A methionine on one of the target's helices sat in the middle of the binding site, with leucine and isoleucine side chains around it and two arginines nearby. The target was the Kelch repeat and BTB domain-containing protein of Anaeramoeba ignava, possibly a single domain of it.

Target sequence: MKRIYLNENENEKDFIIERKEKQYKFPKLILIMRSELYRGMFLSVTEDTSNKVTDYSELSNKSFQILEYWIYSNQIKKGIKITKEIINELERGIDYFQLNQTNPNLFDLLIKKFNNQNQN

Starting minibinder, 72 residues: DMYDEFKELLEKLKRYVDKNALDDKHIKEFDKAQKEFNKMTPDTSLSELIKVGKKGLSVYIEVQKEKKKALQ

The two are predicted to dock like this:
């Protein structure tokens, strides 16, 4: 998936996930595709609900950025080093956000990349 | 691939609309969005995919609202 997707779709990003000092913008439709949590939230009848939510997942910023890229691409960005800590955090994130089971799913991608890294 | 994921989403929404629409106009409106999507390819920009997906989602939401109201 090209980096351009993350930068060029600003006008289509109609929802904000607010973290500590940074806001992450997403199209609601992509969140619906990736997350049963957000699917339930956005499809429960009220279009007049908030266009912003505070993120209480407790993911580190690095783990959340890995998740952000995956939401758009169903991939882990090349060059990112995956650690056991990141895997543990994102395993909790998968449960917290109720992320959909793609094939391969996010956990499978994390484990594969971790196993393929020869580490330094 | 994002194109395939939008395709699957629209198929799920269509099944719901076909089963639950109280007014056939919603089925026709959804099929219009589906026809627009069927003209798209994996090379279609994410922005254009989102625009068509929003059309289908809007119909789904109207069908859902009318069904819930009718059940009250």
């Amino acid at each position: 998936m090209k980096r351009i997707y993350l930068n060029e779709n600003e006008n289509e990003k109609d929802f904000i996930i607010e973290r500590k000092e940074k806001q992450y913008k997403f199209p609601k439709l992509i969140l619906i595709m990736r997350s049963e949590l957000y699917r339930g939230m956005f499809l429960s009848v009220t279009e007049d609900t908030s266009n912003k939510v505070t993120d209480y997942s407790e993911l580190s910023n690095k783990s959340f950025q890995i998740l952000e890229y995956w939401i758009y691409s169903n991939q882990i960005k090349k060059g990112i080093k995956i650690t056991k800590e990141i895997i543990n955090e994102l395993e909790r994130g998968i449960d917290y956000f109720q992320l959909n089971q793609t094939n391969p799913n996010l956990f499978d991608l994390l484990i594969k990349k971790f196993n393929n890294q020869n580490q330094n | 691939d994002m194109y395939d994921e939008f395709k699957e989403l629209l198929e799920k929404l269509k099944r719901y609309v076909d089963k639950n629409a109280l007014d056939d106009k919603h089925i026709k409106e959804f099929d219009k969005a589906q026809k627009e999507f069927n003209k798209m390819t994996p090379d279609t920009s994410l922005s254009e995919l989102i625009k068509v997906g929003k059309k289908g989602l809007s119909v789904y939401i109207e069908v859902q609202k009318e069904k819930k109201k009718a059940l009250q």

The binder faced the site with helices 1 and 3. All structures were predicted, and each effect came from comparing computed interfaces, with nothing measured. Every design was made from, and compared with, the best one so far, called the baseline.

## Design 1: Leu9

Entry leucine 9 to asparagine — predicted effect: unfavorable for binding. Leu9, on binder helix 1, had rested against target Met33. With asparagine the binder could not be placed reliably, so no new contacts could be read. A small polar amide was probably a poor partner for the greasy methionine. Leucine stayed.

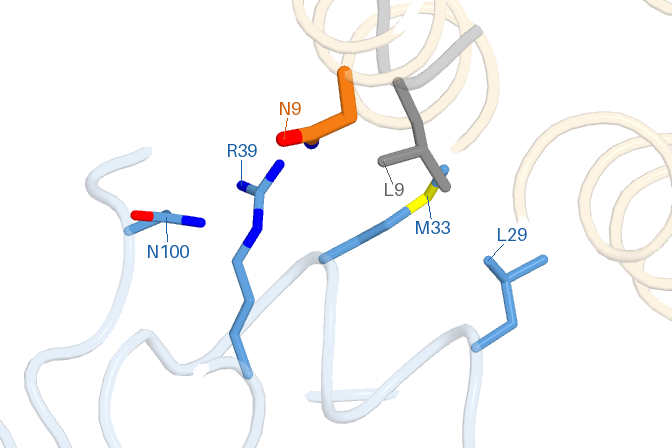
Leucine 9 to asparagine, with the old side chain in gray, the new one in orange, and target Leu29, Met33, Arg39 and Asn100 in blue. Throughout, dashed lines are the polar contacts of just the one model drawn; the discussion ignores those that don't recur across predictions.

## Design 2: Thr44

Our model suggested that threonine 44 to arginine did not affect recognition of the target. Neither side chain made a lasting contact from this binder loop. Elsewhere, binder Met2 met target Met33, and binder Leu9 and Leu57 met target Ile32, without evident benefit. The baseline stood.

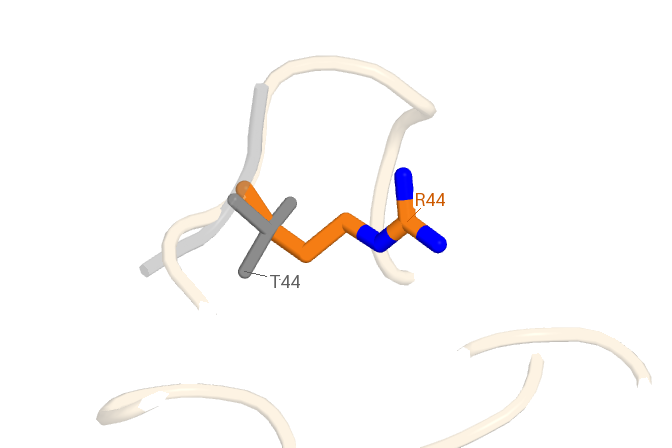
Threonine 44 to arginine, with no target residue near enough to draw.

## Design 3: Lys54

Mutant lysine 54 to threonine; predicted target binding enhanced. Lys54, on binder helix 3, had formed salt bridges with target Glu12 and Asp14, whereas threonine only grazed target Asp14 and Leu29. Binder Leu9 and Leu57 gained packing against target Ile32. The shorter side chain may have let the helices settle better, although the same Ile32 contacts had brought no gain in design 2. Thr54 entered the baseline.

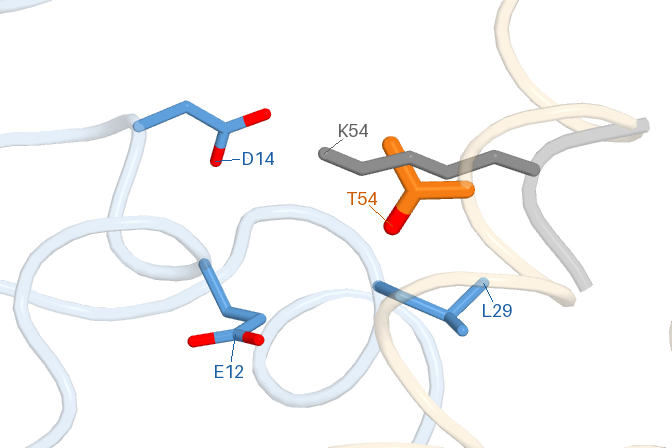
Lysine 54 to threonine, beside target Glu12, Asp14 and Leu29.

## Design 4: Lys14 and Gln34

Entry lysine 14 to arginine with glutamine 34 to methionine — predicted effect: favorable for binding. These positions, on binder helices 1 and 2, had no consistent target contact before or after. Binder Leu46 gained contact with target Tyr5, while binder Lys68 lost a hydrogen bond to the backbone of target Val45. The contacts did not explain the gain, and neither edit could be credited alone. Both were carried forward.

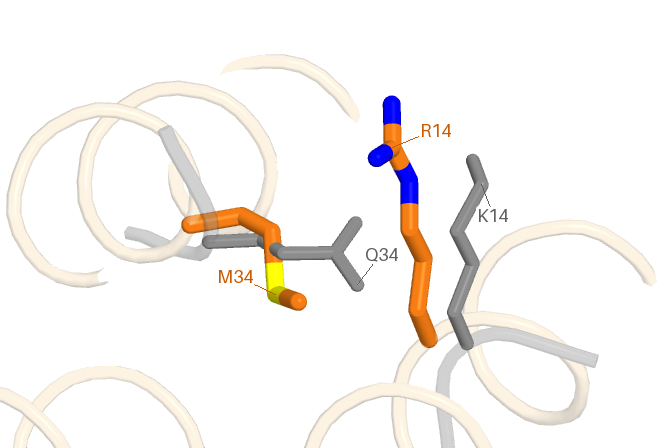
Lysine 14 to arginine and glutamine 34 to methionine, with no target residue within drawing range.

## Design 5: Leu46

Our model suggested that leucine 46 to valine hindered recognition of the target. Both side chains lay against target Tyr5 from binder helix 3, so no lost partner accounted for the drop. Valine is shorter and less suited to a helix, and either property may have mattered. The edit was dropped.

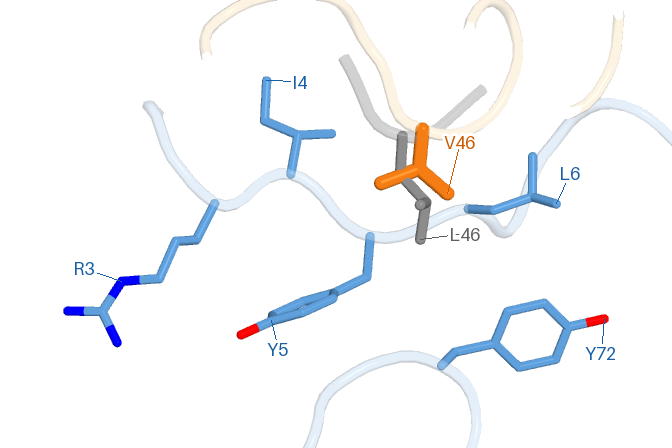
Leucine 46 to valine, with target Arg3, Ile4, Tyr5, Leu6 and Tyr72.

## Design 6: Leu46

Mutant leucine 46 to tyrosine; computed target binding diminished. The binder residue gave up its packing against target Tyr5 and merely brushed target Lys2 and Tyr72. The rigid ring apparently could not fit where leucine had. Leu46 was kept.

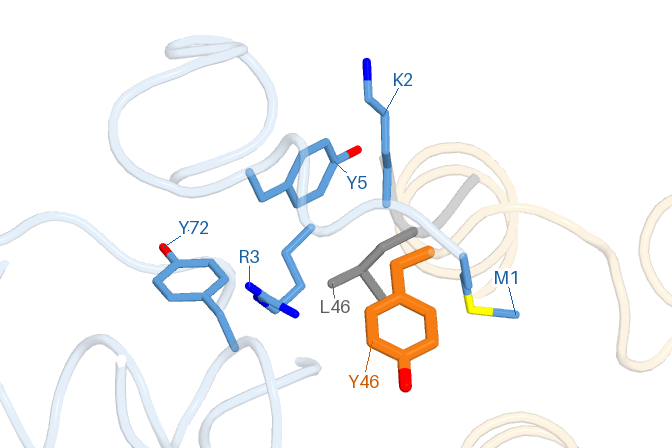
Leucine 46 to tyrosine, among target Met1, Lys2, Arg3, Tyr5 and Tyr72.

## Design 7: Tyr60

Entry tyrosine 60 to arginine — predicted effect: favorable for binding. From binder helix 3, both residues leaned on target Leu43 and hydrogen bonded to its backbone. Binder Leu57 picked up target Lys28, while binder Met2 left target Ile30 and binder Gln64 lost its bond to the Leu43 backbone. Arginine's flexible chain and charged donor group may have suited that backbone better, though the contacts left the reason open. Arg60 joined the baseline.

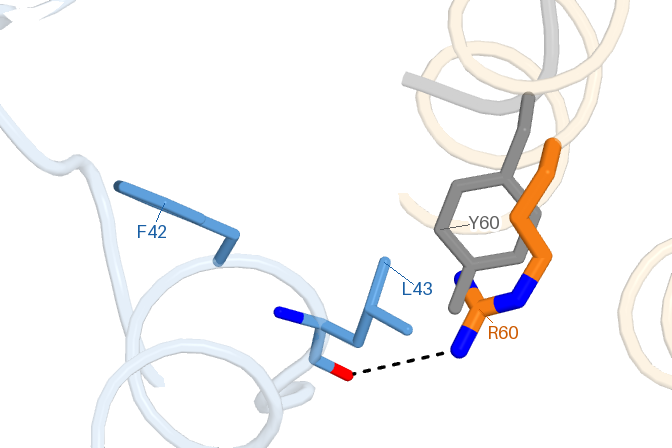
Tyrosine 60 to arginine, next to target Phe42 and Leu43.

## Design 8: Ile50

Our model suggested that isoleucine 50 to threonine hindered recognition of the target. Ile50, on binder helix 3, had spanned target Tyr5 and Pro27, and threonine reached only the proline. The smaller, more polar side chain probably covered too little of these rings. The baseline was unchanged.

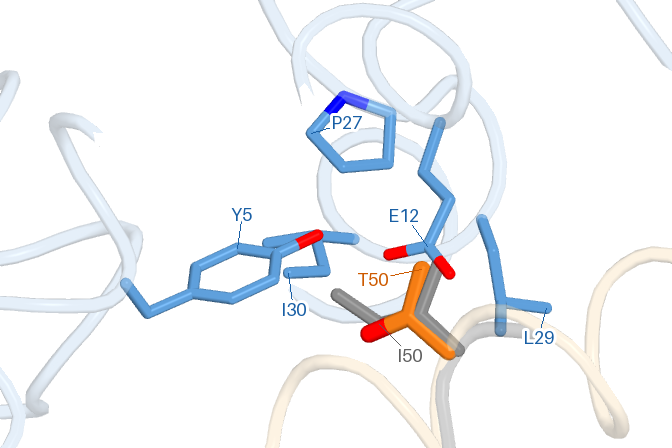
Isoleucine 50 to threonine, with target Tyr5, Glu12, Pro27, Leu29 and Ile30.

## Design 9: Met2

Mutant methionine 2 to glutamine; predicted target binding preserved. At the start of binder helix 1, Met2 had lain against target Met33 and Arg34. Glutamine instead hydrogen bonded to the backbone of target Tyr72, in what seemed an even trade. The baseline kept methionine.

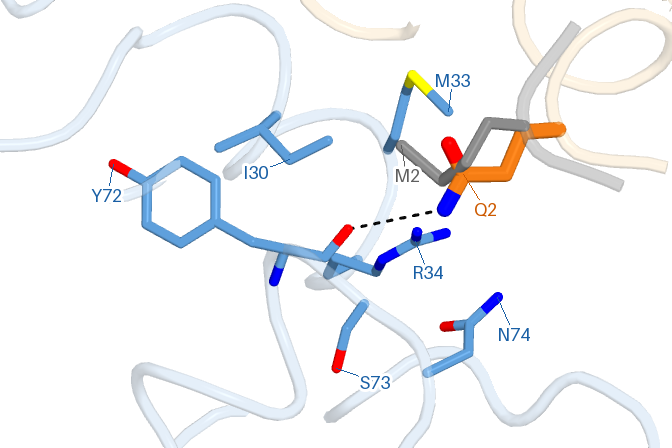
Methionine 2 to glutamine, near target Ile30, Met33, Arg34, Tyr72, Ser73 and Asn74.

## Design 10: Glu5, Lys12, Leu46 and Lys51

Entry glutamate 5 to lysine, lysine 12 to glutamate, leucine 46 to arginine and lysine 51 to asparagine — predicted effect: neutral for binding. On binder helix 1, Lys5 still touched target Met33 but lacked the salt bridge to target Arg34, while Glu12 replaced a repulsion from target Arg39 with a salt bridge.

On binder helix 3, Arg46 exchanged packing against target Tyr5 and Tyr72 for a hydrogen bond to the Tyr72 backbone, and position 51 shifted from target Glu12 to Glu10. Binder Phe6 and Leu13 also reached target Ile30 and Leu43, respectively. Gains and losses may have cancelled, and the set was not adopted.

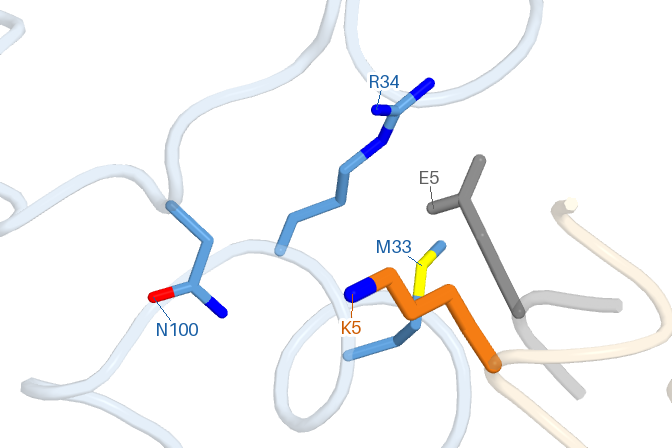
Glutamate 5 to lysine, with target Met33, Arg34 and Asn100.

## Design 11: Lys12

Our model suggested that lysine 12 to glutamate, on its own, enhanced recognition of the target. Binder Lys12 had held a positive charge beside target Arg39, and glutamate turned that into a salt bridge. Binder Phe6 and Ile50 gained contact with target Ile30, and binder Gln64 bonded again to the backbone of target Leu43. This implied that the other edits in design 10 had together offset a useful charge reversal. Binder Glu12 was carried forward.

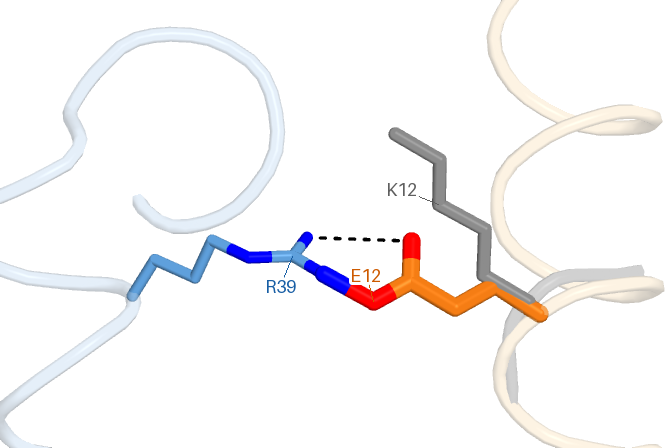
Lysine 12 to glutamate, opposite target Arg39.

## Design 12: Ile50

Mutant isoleucine 50 to alanine; modelled target binding diminished. In this baseline, binder Ile50 touched target Tyr5, Glu12, Pro27 and Ile30, and alanine held none of them. Binder Phe6 also lost target Ile30 and binder Leu46 lost target Tyr5, although binder Gln64 gained a bond to the backbone of target Ser44. As with threonine, the likely cost was lost hydrophobic bulk. Isoleucine remained.

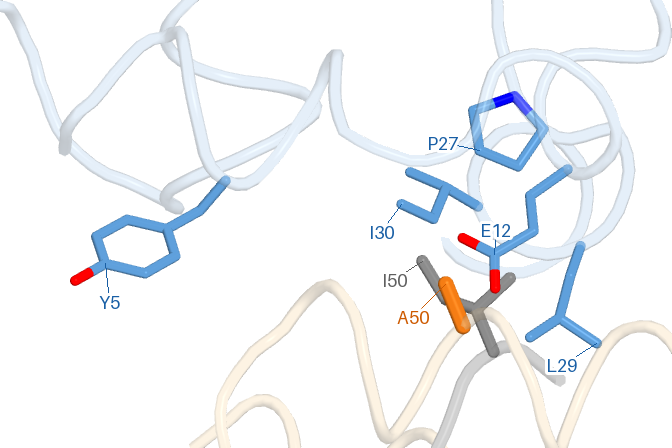
Isoleucine 50 to alanine, with target Tyr5, Glu12, Pro27, Leu29 and Ile30.

## Design 13: binder Glu12

Entry glutamate 12 to serine — predicted effect: neutral for binding. A hydrogen bond to target Arg39 took the place of the salt bridge. The gain in design 11 may therefore have come from replacing a repelling charge with a polar partner, which did not have to be negative. The baseline retained glutamate.

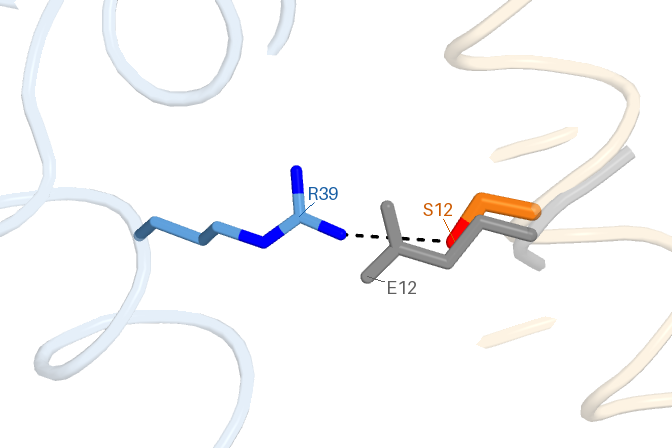
Glutamate 12 to serine, opposite target Arg39.

## Design 14: Met2, Asn38, Ile61 and Lys65

Our model suggested that methionine 2 to glutamine, asparagine 38 to aspartate, isoleucine 61 to leucine and lysine 65 to arginine together enhanced recognition of the target. Binder Gln2 traded contact with target Met33 for hydrogen bonds to the backbones of target Tyr72 and Ser73. On binder helix 3, Leu61 skimmed target Phe42, as isoleucine had, and also Leu43. Binder positions 38, on helix 2, and 65, on helix 3, held no stable contact either way.

Elsewhere, binder Ser47 gained hydrogen bonds with target Glu8 and Asn9, and binder Ile50 reached Asn9, while binder Gln64 lost its bond to target Leu43. No single edit could take the credit, and Gln2 alone had been neutral on an earlier baseline. All four were kept.

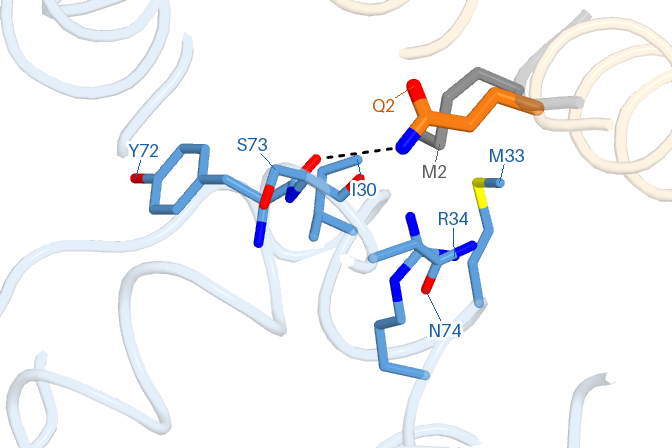
Methionine 2 to glutamine, with target Ile30, Met33, Arg34, Tyr72, Ser73 and Asn74.

## Design 15: binder Glu12 and Gln64

Mutant glutamate 12 to leucine with glutamine 64 to leucine; predicted target binding greatly diminished. Binder Leu12 lost the salt bridge and only grazed target Arg39 and Leu43. Binder Leu64, on helix 3, lost glutamine's hydrogen bond to the backbone of target Phe42 and lay loosely by target Ser44, Val45, Glu47 and Asp48.

Binder Glu5, Leu9 and Ser47 also lost their links to target Arg34, Met33 and Glu8, respectively. New contacts from binder Ile50, Arg60 and Arg65 to target Tyr5, Ser44 and Asp48 did not compensate. Removing two polar anchors may have shifted the whole binder, but the edits could not be separated. Both were discarded.

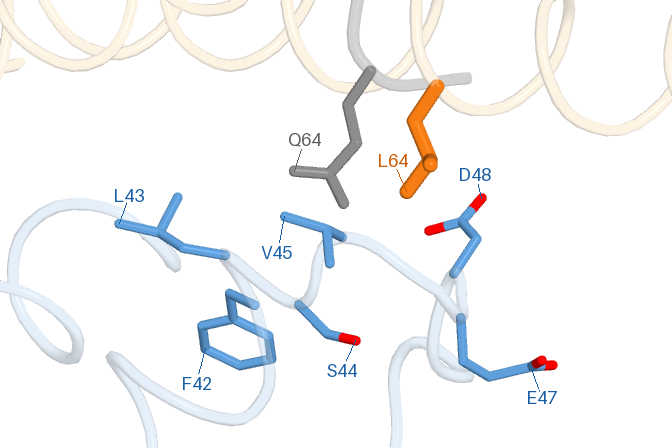
Glutamine 64 to leucine, along target Phe42, Leu43, Ser44, Val45, Glu47 and Asp48.

## Design 16: Glu5 and Arg60

Entry glutamate 5 to glutamine with arginine 60 to lysine — predicted effect: strongly unfavorable for binding. Binder Gln5 stayed against target Met33, but the salt bridge to target Arg34 became a hydrogen bond. Binder Lys60 kept both of arginine's contacts with target Leu43. Binder Ser47 lost its backbone bond to target Asn9, and binder Ile50 exchanged Asn9 for target Tyr5.

The lost charge or lysine's smaller donor group could have contributed. The contacts did not fully explain so large a drop, since design 10 had lost the same salt bridge and come out even. Neither edit was kept.

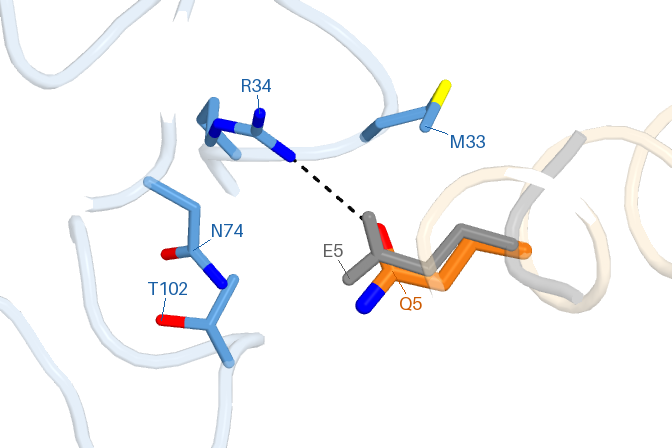
Glutamate 5 to glutamine, with target Met33, Arg34, Asn74 and Thr102.

## Final design

Design 14 was the best overall, with a confidently modelled interface and predicted binding far better than the start. It differed from the starting binder at Gln2, Glu12, Arg14, Met34, Asp38, Thr54, Arg60, Leu61 and Arg65.

Final sequence: DQYDEFKELLEELRRYVDKNALDDKHIKEFDKAMKEFDKMTPDTSLSELIKVGTKGLSVRLEVQREKKKALQ

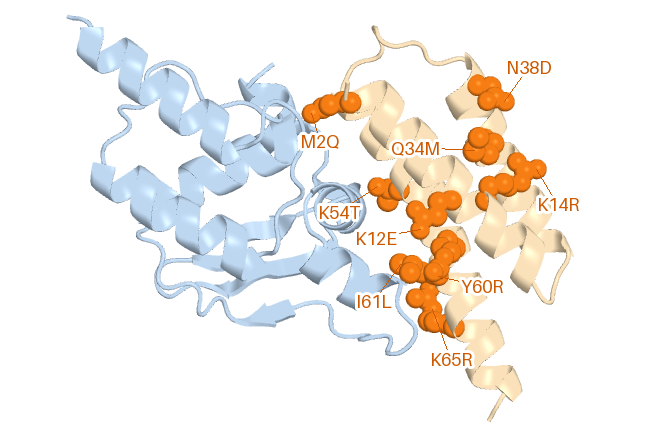
The final complex, with the target in pale blue, the binder in pale orange and side chains that differ from the start as orange spheres.

## What the predictions favored

The favored interface had a hydrophobic center, where binder Phe6, Leu9 and Leu57 together covered target Leu29, Ile32 and Met33. Beside it, binder Ile50 lay on target Pro27 and Ile30, and binder Leu46 on target Tyr72. Full-sized aliphatic side chains fared best here: asparagine at 9, threonine or alanine at 50, and valine or tyrosine at 46 all lowered predicted binding.

Around that center, the predictions favored polar partners. Binder Glu5 paired with target Arg34, and either glutamate or serine at binder position 12 suited target Arg39. Binder Gln2, Arg60 and Gln64 bonded to the target's backbone, and binder Ser47 to target Glu8 and Asn9. Arginine was preferred to tyrosine at 60, and threonine to lysine at 54, despite lysine's salt bridges. The predictions argued against a positive charge facing target Arg39, against leucines at binder positions 12 and 64 together, and against combining glutamine at 5 with lysine at 60.